# Mutating a nanobody against ClpS

The target was the ATP-dependent Clp protease adaptor ClpS from a Bacteroidota bacterium: MNADYINNPKMDEASSKRGGLNKFLILHNDDFHTFDYVVDALVEVCNHDSAQAEQCAYIAHYKGKCDIKKGRFDKLNVMKQELLEKELIVTIE

The starting nanobody was: DVQLVESGGGVVQPGGSLRLSCVASGYSISNSLMGWYRQAPGKEREKVAHITTKGTTNYADSAKGRFTISRDESKNTVYLQMNSLRPEDTAAYYCRAHDLLTADAYWGQGTLVTVSS

The predicted pose of the binder on its target:
């Protein structure tokens, strides 16, 4: 696992221990969408501020993928479905 | 194993039409963004069109108004209808599947389109 792909908001170890098995919502780079489209989608669906969304889009573009949210599966799955409706490629890992 | 096999390429005169087909095997296209890409000699591969699982389409500027992408899930096939072909459309055309749920991507081997002037 590569910590360089983890983005804000930051996780702490106490959160991991209390939450049980936490999952990550992962944005994957695609050839279809502009930088601004991706940024707007992250702001709208994941409640990122503009700087956070821009950093995630940048990391996905240059590193191939970016962790965009951490949480329990059912919460992340709602976000995943909303991003899939926008034709973005997202997985939960 | 997953395979995407393109067909329908050939030699055509300017102003002519071709329909490309991309048949998937070992994989259902139902969860994939499907796209057509092309690569002319000495150039980078470029997107021509894509179609989502819901049928929403997007086209490169060079293809708008002339090309139509479509999908037929009952045949596990994606099409590219190319009309009003020009010499600059000469390229190898590749089908791509990108699974929305797994993020896996698959490429076909390509089919050659030559538009002779």
């Amino acid at each position: 696992m590569n910590a360089d792909y983890i983005n804000n908001p930051k996780m702490d170890e106490a959160s991991s221990k209390r939450g049980g098995l936490n999952k990550f919502l992962i944005l994957h780079n695609d050839d279809f969408h502009t930088f601004d489209y991706v940024v707007d989608a992250l702001v709208e669906v994941c409640n990122h501020d503009s700087a956070q969304a821009e950093q995630c889009a940048y990391i996905a573009h240059y590193k191939g993928k970016c962790d965009i949210k951490k949480g329990r599966f059912d919460k992340l799955n709602v976000m995943k479905q909303e991003l899939l409706e926008k034709e973005l490629i997202v997985t939960i890992e | 194993d997953v395979q995407l096999v393109e067909s329908g390429g050939g030699v055509v005169q300017p102003g002519g039409s071709l329909r490309l087909s991309c048949v998937a095997s070992g994989y259902s296209i139902s969860n994939s963004l499907m796209g057509w890409y092309r690569q002319a000699p000495g150039k980078e591969r470029e997107k021509v069109a894509h179609i989502t699982t819901k049928g929403t389409t997007n086209y490169a500027d060079s293809a708008k108004g002339r090309f139509t992408i479509s999908r037929d899930e009952s045949k596990n096939t994606v099409y590219l209808q190319m009309n009003s072909l020009r010499p600059e459309d000469t390229a190898a055309y590749y089908c791509r599947a990108h699974d929305l749920l797994t993020a896996d991507a698959y490429w076909g081997q390509g089919t050659l389109v030559t538009v002779s002037s």

The site on ClpS comprised a loop of N29, D30, D31, F32 and H33, loop residue E87, strand residues H28, I89 and T91, and helical residues Y37, L84, E85 and K86. Numbering is sequential along each chain and follows no antibody scheme.

All structures and outcomes here were predicted, with no affinity measurements behind them. Each variant was made from the best design so far, the incumbent. The starting nanobody could not be placed confidently on ClpS.

## K54E/T56N/H98V/D99Y

K54E/T56N/H98V/D99Y, spanning CDR2 and CDR3, was predicted to bind worse than the start. It reversed one charge and removed another, but neither design had a reliable pose to explain the loss.

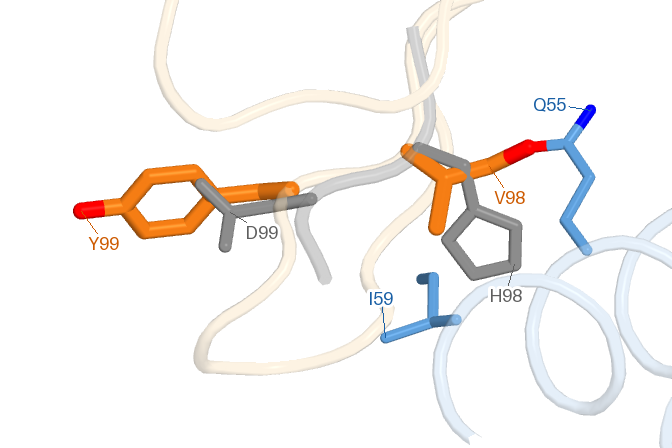
H98V and D99Y by ClpS Q55 and I59, with the old binder overlaid on the new pose (old side chains gray, new orange, target blue). In every panel, a dashed line is a polar contact in that particular model; some don't hold up in repeat predictions, and the text doesn't count them.

## R96Y

Predicted affinity was lower with R96Y. An aromatic ring replaced a positive charge in CDR3, and the binding mode remained unresolved.

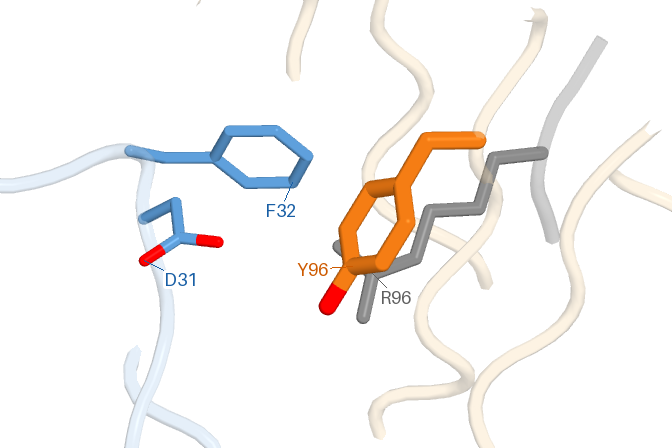
R96Y with ClpS D31 and F32.

## L33Q/T52R/H98Y/A103G

L33Q/T52R/H98Y/A103G altered all three CDRs and was predicted to be deleterious. No dependable contacts emerged to say why.

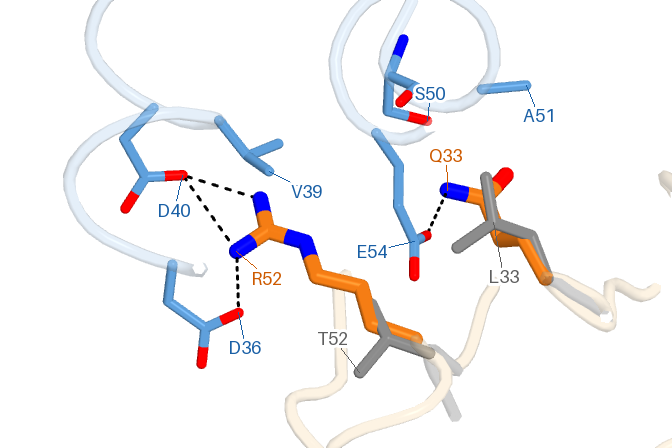
L33Q and T52R by ClpS D36, D40 and E54, with the old binder overlaid on the new pose.

## L33I/T52S/K54R/H98T

L33I/T52S/K54R/H98T was predicted to be neutral and was not kept. It did produce a defined pose: I33 rested against ClpS F32, T98 met ClpS F32 and I89, and S52 hydrogen-bonded to ClpS E87. R54 only grazed the target's E85 and E87.

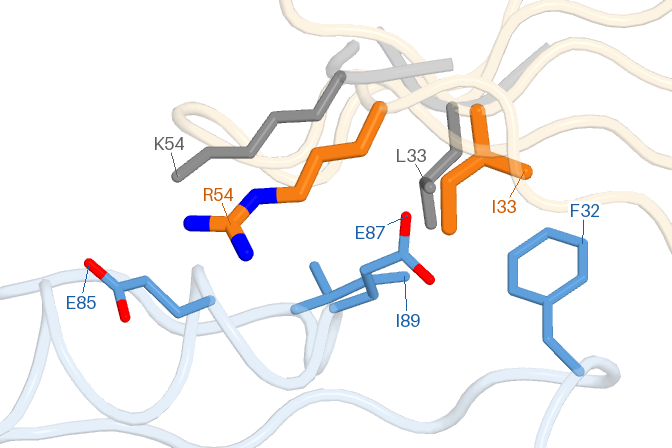
K54R and L33I with ClpS F32, E85, E87 and I89.

## L100Y

With L100Y, the nanobody was predicted to bind worse. The bulkier CDR3 side chain came with no trustworthy pose, leaving the cause open.

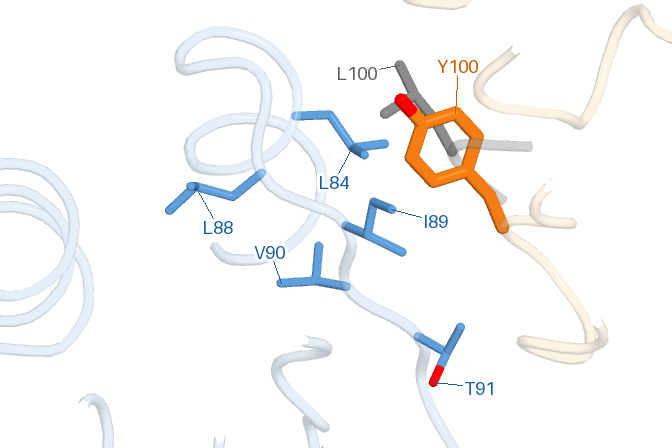
L100Y with ClpS L84, I89 and T91.

## L100E

L100E lowered predicted affinity too. It made a hydrophobic position acidic, but the placement was too uncertain to interpret.

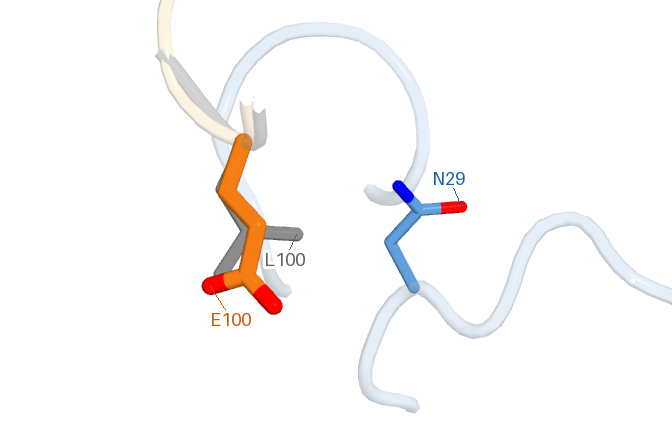
L100E by ClpS N29, with the old binder overlaid on the new pose.

## L33H

L33H, in CDR1, was predicted to bind better and became the incumbent. The nanobody now had a defined pose, in which its H33 hydrogen-bonded to the backbone of ClpS E87 and lay against ClpS E87 and I89. Histidine combines a flat packing surface with polar nitrogens that leucine lacks, which probably suited this mix of exposed backbone and hydrophobic side chain.

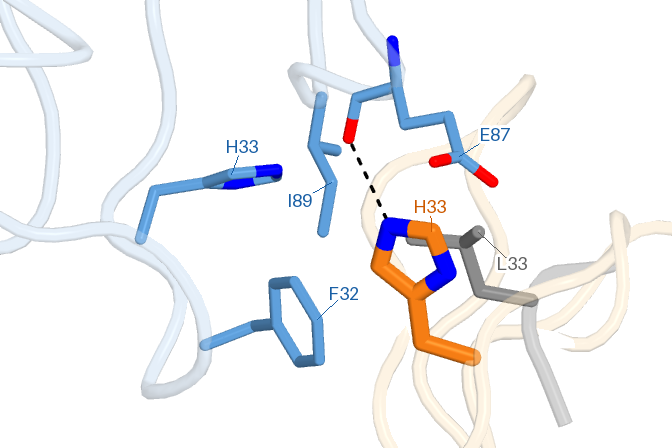
L33H with ClpS F32, H33, E87 and I89.

## K54R/L100I/L101D/A103G

Predicted affinity was far lower for K54R/L100I/L101D/A103G, and the pose became uncertain. In the incumbent, K54 formed a salt bridge with ClpS E85 and backbone-mediated hydrogen bonds with E85 and E87. L100 and A103 sat against ClpS I89 and H28, respectively, while L101 brushed ClpS L84, V90 and T91. An aspartate beside that largely nonpolar patch may have been costly, though any of the four mutations could have contributed.

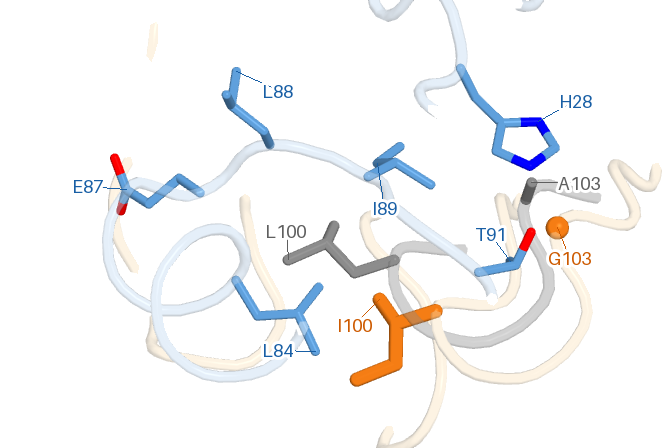
L100I and A103G with ClpS H28, L84 and I89.

## T52I

T52I, in CDR2, was predicted to be beneficial and was carried forward. Isoleucine kept threonine's packing against ClpS F32 and E87 but gave up its hydrogen bond to E87. More hydrophobic surface beside the phenyl ring may have outweighed that loss.

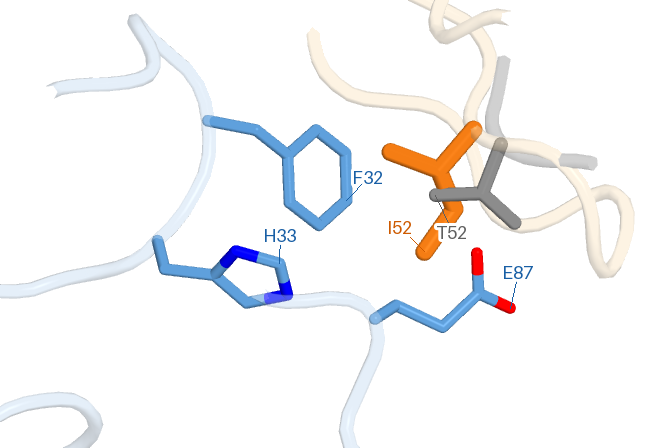
T52I with ClpS F32, H33 and E87.

## I52T/T56R/H98Q/L101F

I52T/T56R/H98Q/L101F had higher predicted affinity and took over as incumbent. Restoring T52 recovered the hydrogen bond to ClpS E87. Where T56 had only leaned on ClpS F32, the longer, positive R56 also hydrogen-bonded to ClpS H33 and formed a salt bridge with E87.

In CDR3, Q98 kept the contact with ClpS I89 and added a hydrogen bond to the target's N29 backbone. F101 packed against ClpS L84, which leucine had merely skimmed. Nanobody H50 lost its hydrogen bond to the ClpS D31 backbone. The new contacts plausibly outweighed this, but no single mutation could be credited.

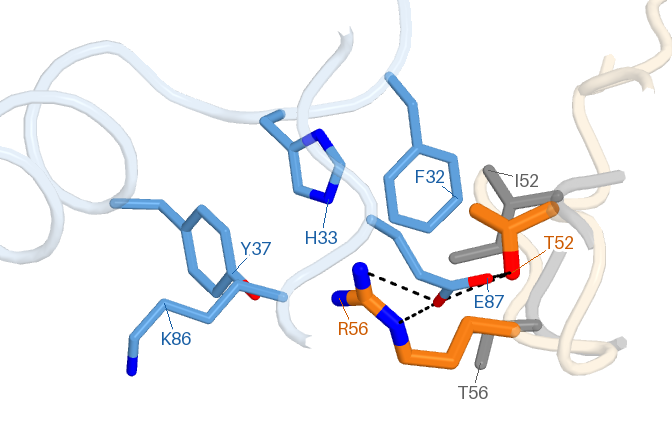
T56R and I52T with ClpS F32, H33 and E87.

## R96P

The R96P variant was predicted to bind far worse. R96 had formed a salt bridge with ClpS D31, whereas proline made no stable contact. Losing the charge pair was a likely cause, although proline may also have distorted the base of CDR3.

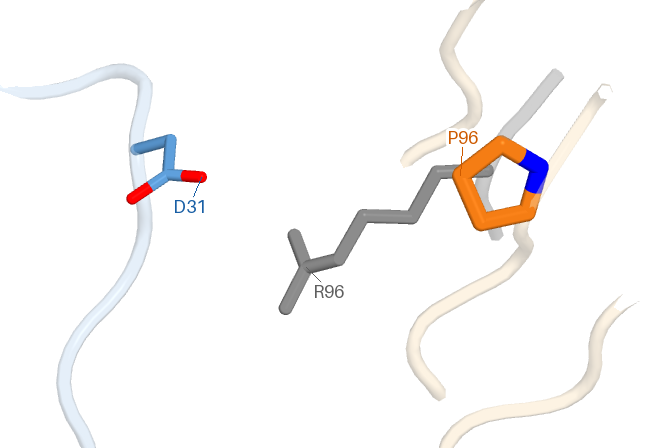
R96P with ClpS D31.

## Q98L/D99I/F101R/A103E

Q98L/D99I/F101R/A103E was predicted to be strongly deleterious, and no reliable pose remained. Leucine lacked the amide of Q98, which had bonded to the ClpS N29 backbone, and charged residues replaced those resting on ClpS L84 and H28. D99 had hardly reached ClpS I89. The chemistry was plausibly mismatched at several points.

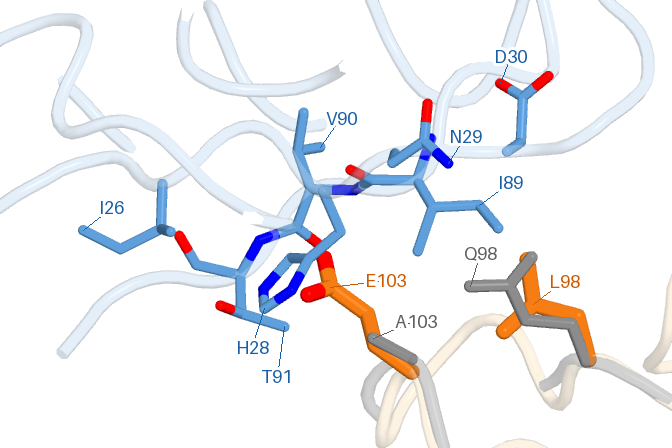
Q98L and A103E by ClpS H28, N29 and I89, with the variant overlaid on the earlier pose.

## L100I

L100I left predicted affinity about unchanged, so the incumbent stayed. Leucine had packed against ClpS L84, E87 and I89, while isoleucine only brushed L84 and I89. Nanobody T53 also lost its backbone hydrogen bond to ClpS E87. Close packing at position 100 therefore seemed dispensable.

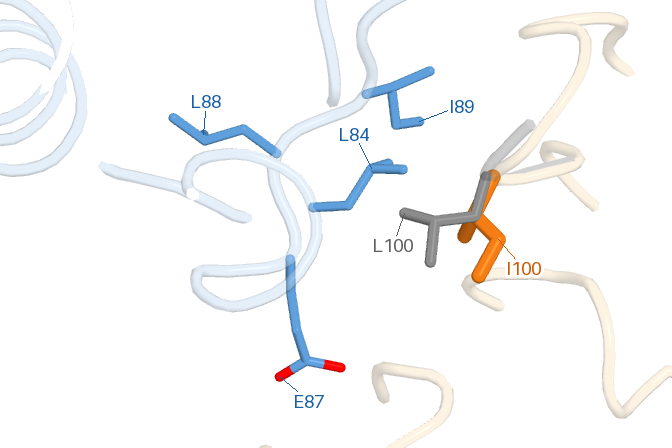
L100I with ClpS L84, E87 and I89.

## T52A/R96N/L100I/F101M

Predicted affinity fell sharply with T52A/R96N/L100I/F101M. Hydrophobic contacts persisted: A52 with ClpS F32, I100 with ClpS L84 and I89, and M101 with ClpS L84. However, positions 52 and 100 lost contact with ClpS E87, and the short, neutral N96 lost the salt bridge to ClpS D31. As with R96P, this suggested that the charge pair mattered, though its share was not isolated here.

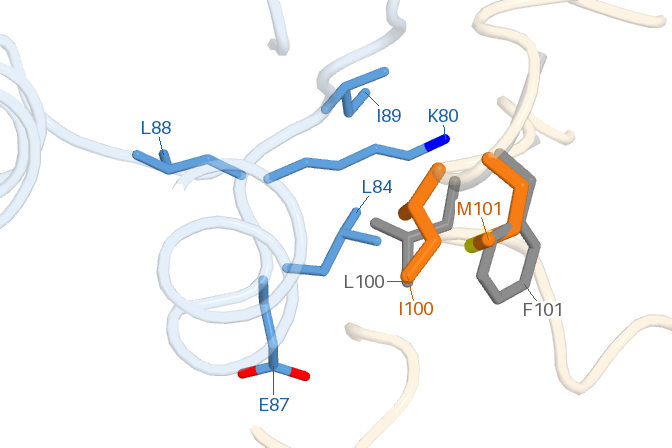
L100I and F101M with ClpS K80, L84 and I89.

## D99Q

D99Q was predicted to bind worse. Both side chains made only glancing contact with ClpS I89, but neighboring L100 lost its packing against that residue. The effect may have been indirect, through the shape of CDR3.

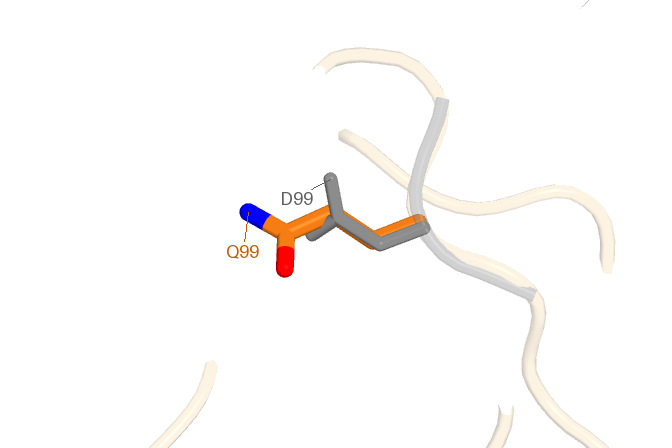
D99Q, with no target residue close enough to draw.

## R56H

R56H was predicted to be deleterious. Histidine hydrogen-bonded to ClpS E87 but lost arginine's salt bridge and its contacts with ClpS F32 and H33. Nanobody H33 also stopped packing against ClpS E87, and T53 lost its hydrogen bonds to it. A shorter, mostly neutral side chain apparently could not span both target loops.

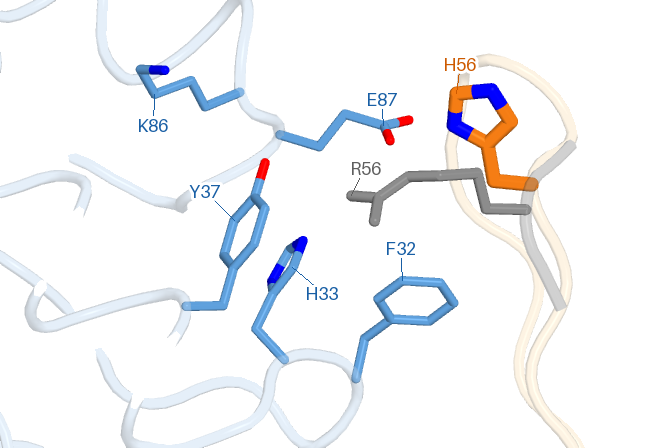
R56H with ClpS F32, H33 and E87.

## S28T/T53V/T57I/L100I

S28T/T53V/T57I/L100I was predicted to bind better and was kept. V53 retained the backbone hydrogen bond to ClpS E87 but lost the one from threonine's hydroxyl, and I100 again sat loosely by ClpS L84 and I89. Nanobody position 28 still made no lasting contact, and position 57 still just grazed ClpS F32. R56 gained packing against ClpS H33, but the contacts did not clearly explain the improvement.

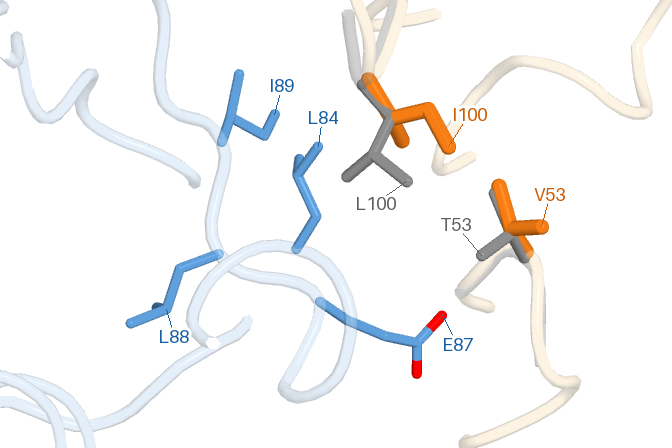
L100I and T53V with ClpS L84, E87 and I89.

## The final design

That variant was the best overall, carrying S28T/L33H/T53V/T56R/T57I/H98Q/L100I/L101F. It was predicted to bind far better than the start, with moderate confidence in the modelled interface.

Its sequence was: DVQLVESGGGVVQPGGSLRLSCVASGYTISNSHMGWYRQAPGKEREKVAHITVKGRINYADSAKGRFTISRDESKNTVYLQMNSLRPEDTAAYYCRAQDIFTADAYWGQGTLVTVSS

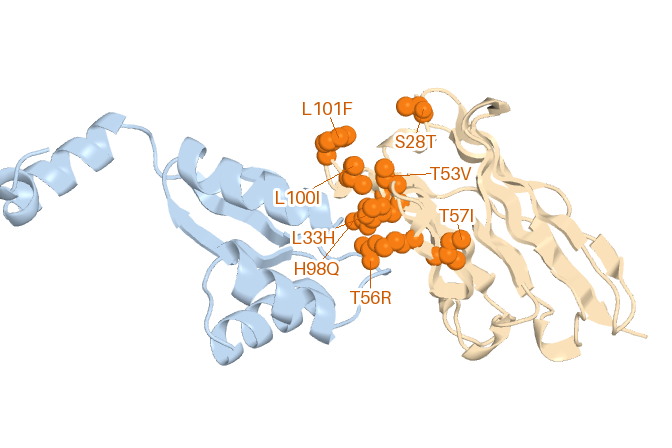
The final complex, with ClpS pale blue, the nanobody pale orange and side chains that differ from the start as orange spheres.

## What ClpS wants from a binder

The predictions favored long, positive side chains facing the target's acids: nanobody R96 with ClpS D31, R56 with ClpS E87, and K54 with ClpS E85. Single mutations supported both arginines, whereas K54 was never changed alone. Framework residues Y37 and K47 added hydrogen bonds to ClpS D31.

They also favored side chains that could pack against ClpS I89 while hydrogen-bonding to nearby target backbone: histidine at nanobody position 33 and, less certainly, glutamine at 98. Nanobody H50, T52, R56 and N58 surrounded ClpS F32, with isoleucine also suiting position 52. Position 100 accepted leucine or isoleucine, and the small A103 fitted against ClpS H28.

The predictions argued against replacing R96, shortening R56 to histidine or changing D99 to glutamine. Charges at positions 101 and 103 also looked risky, although they appeared only alongside other mutations.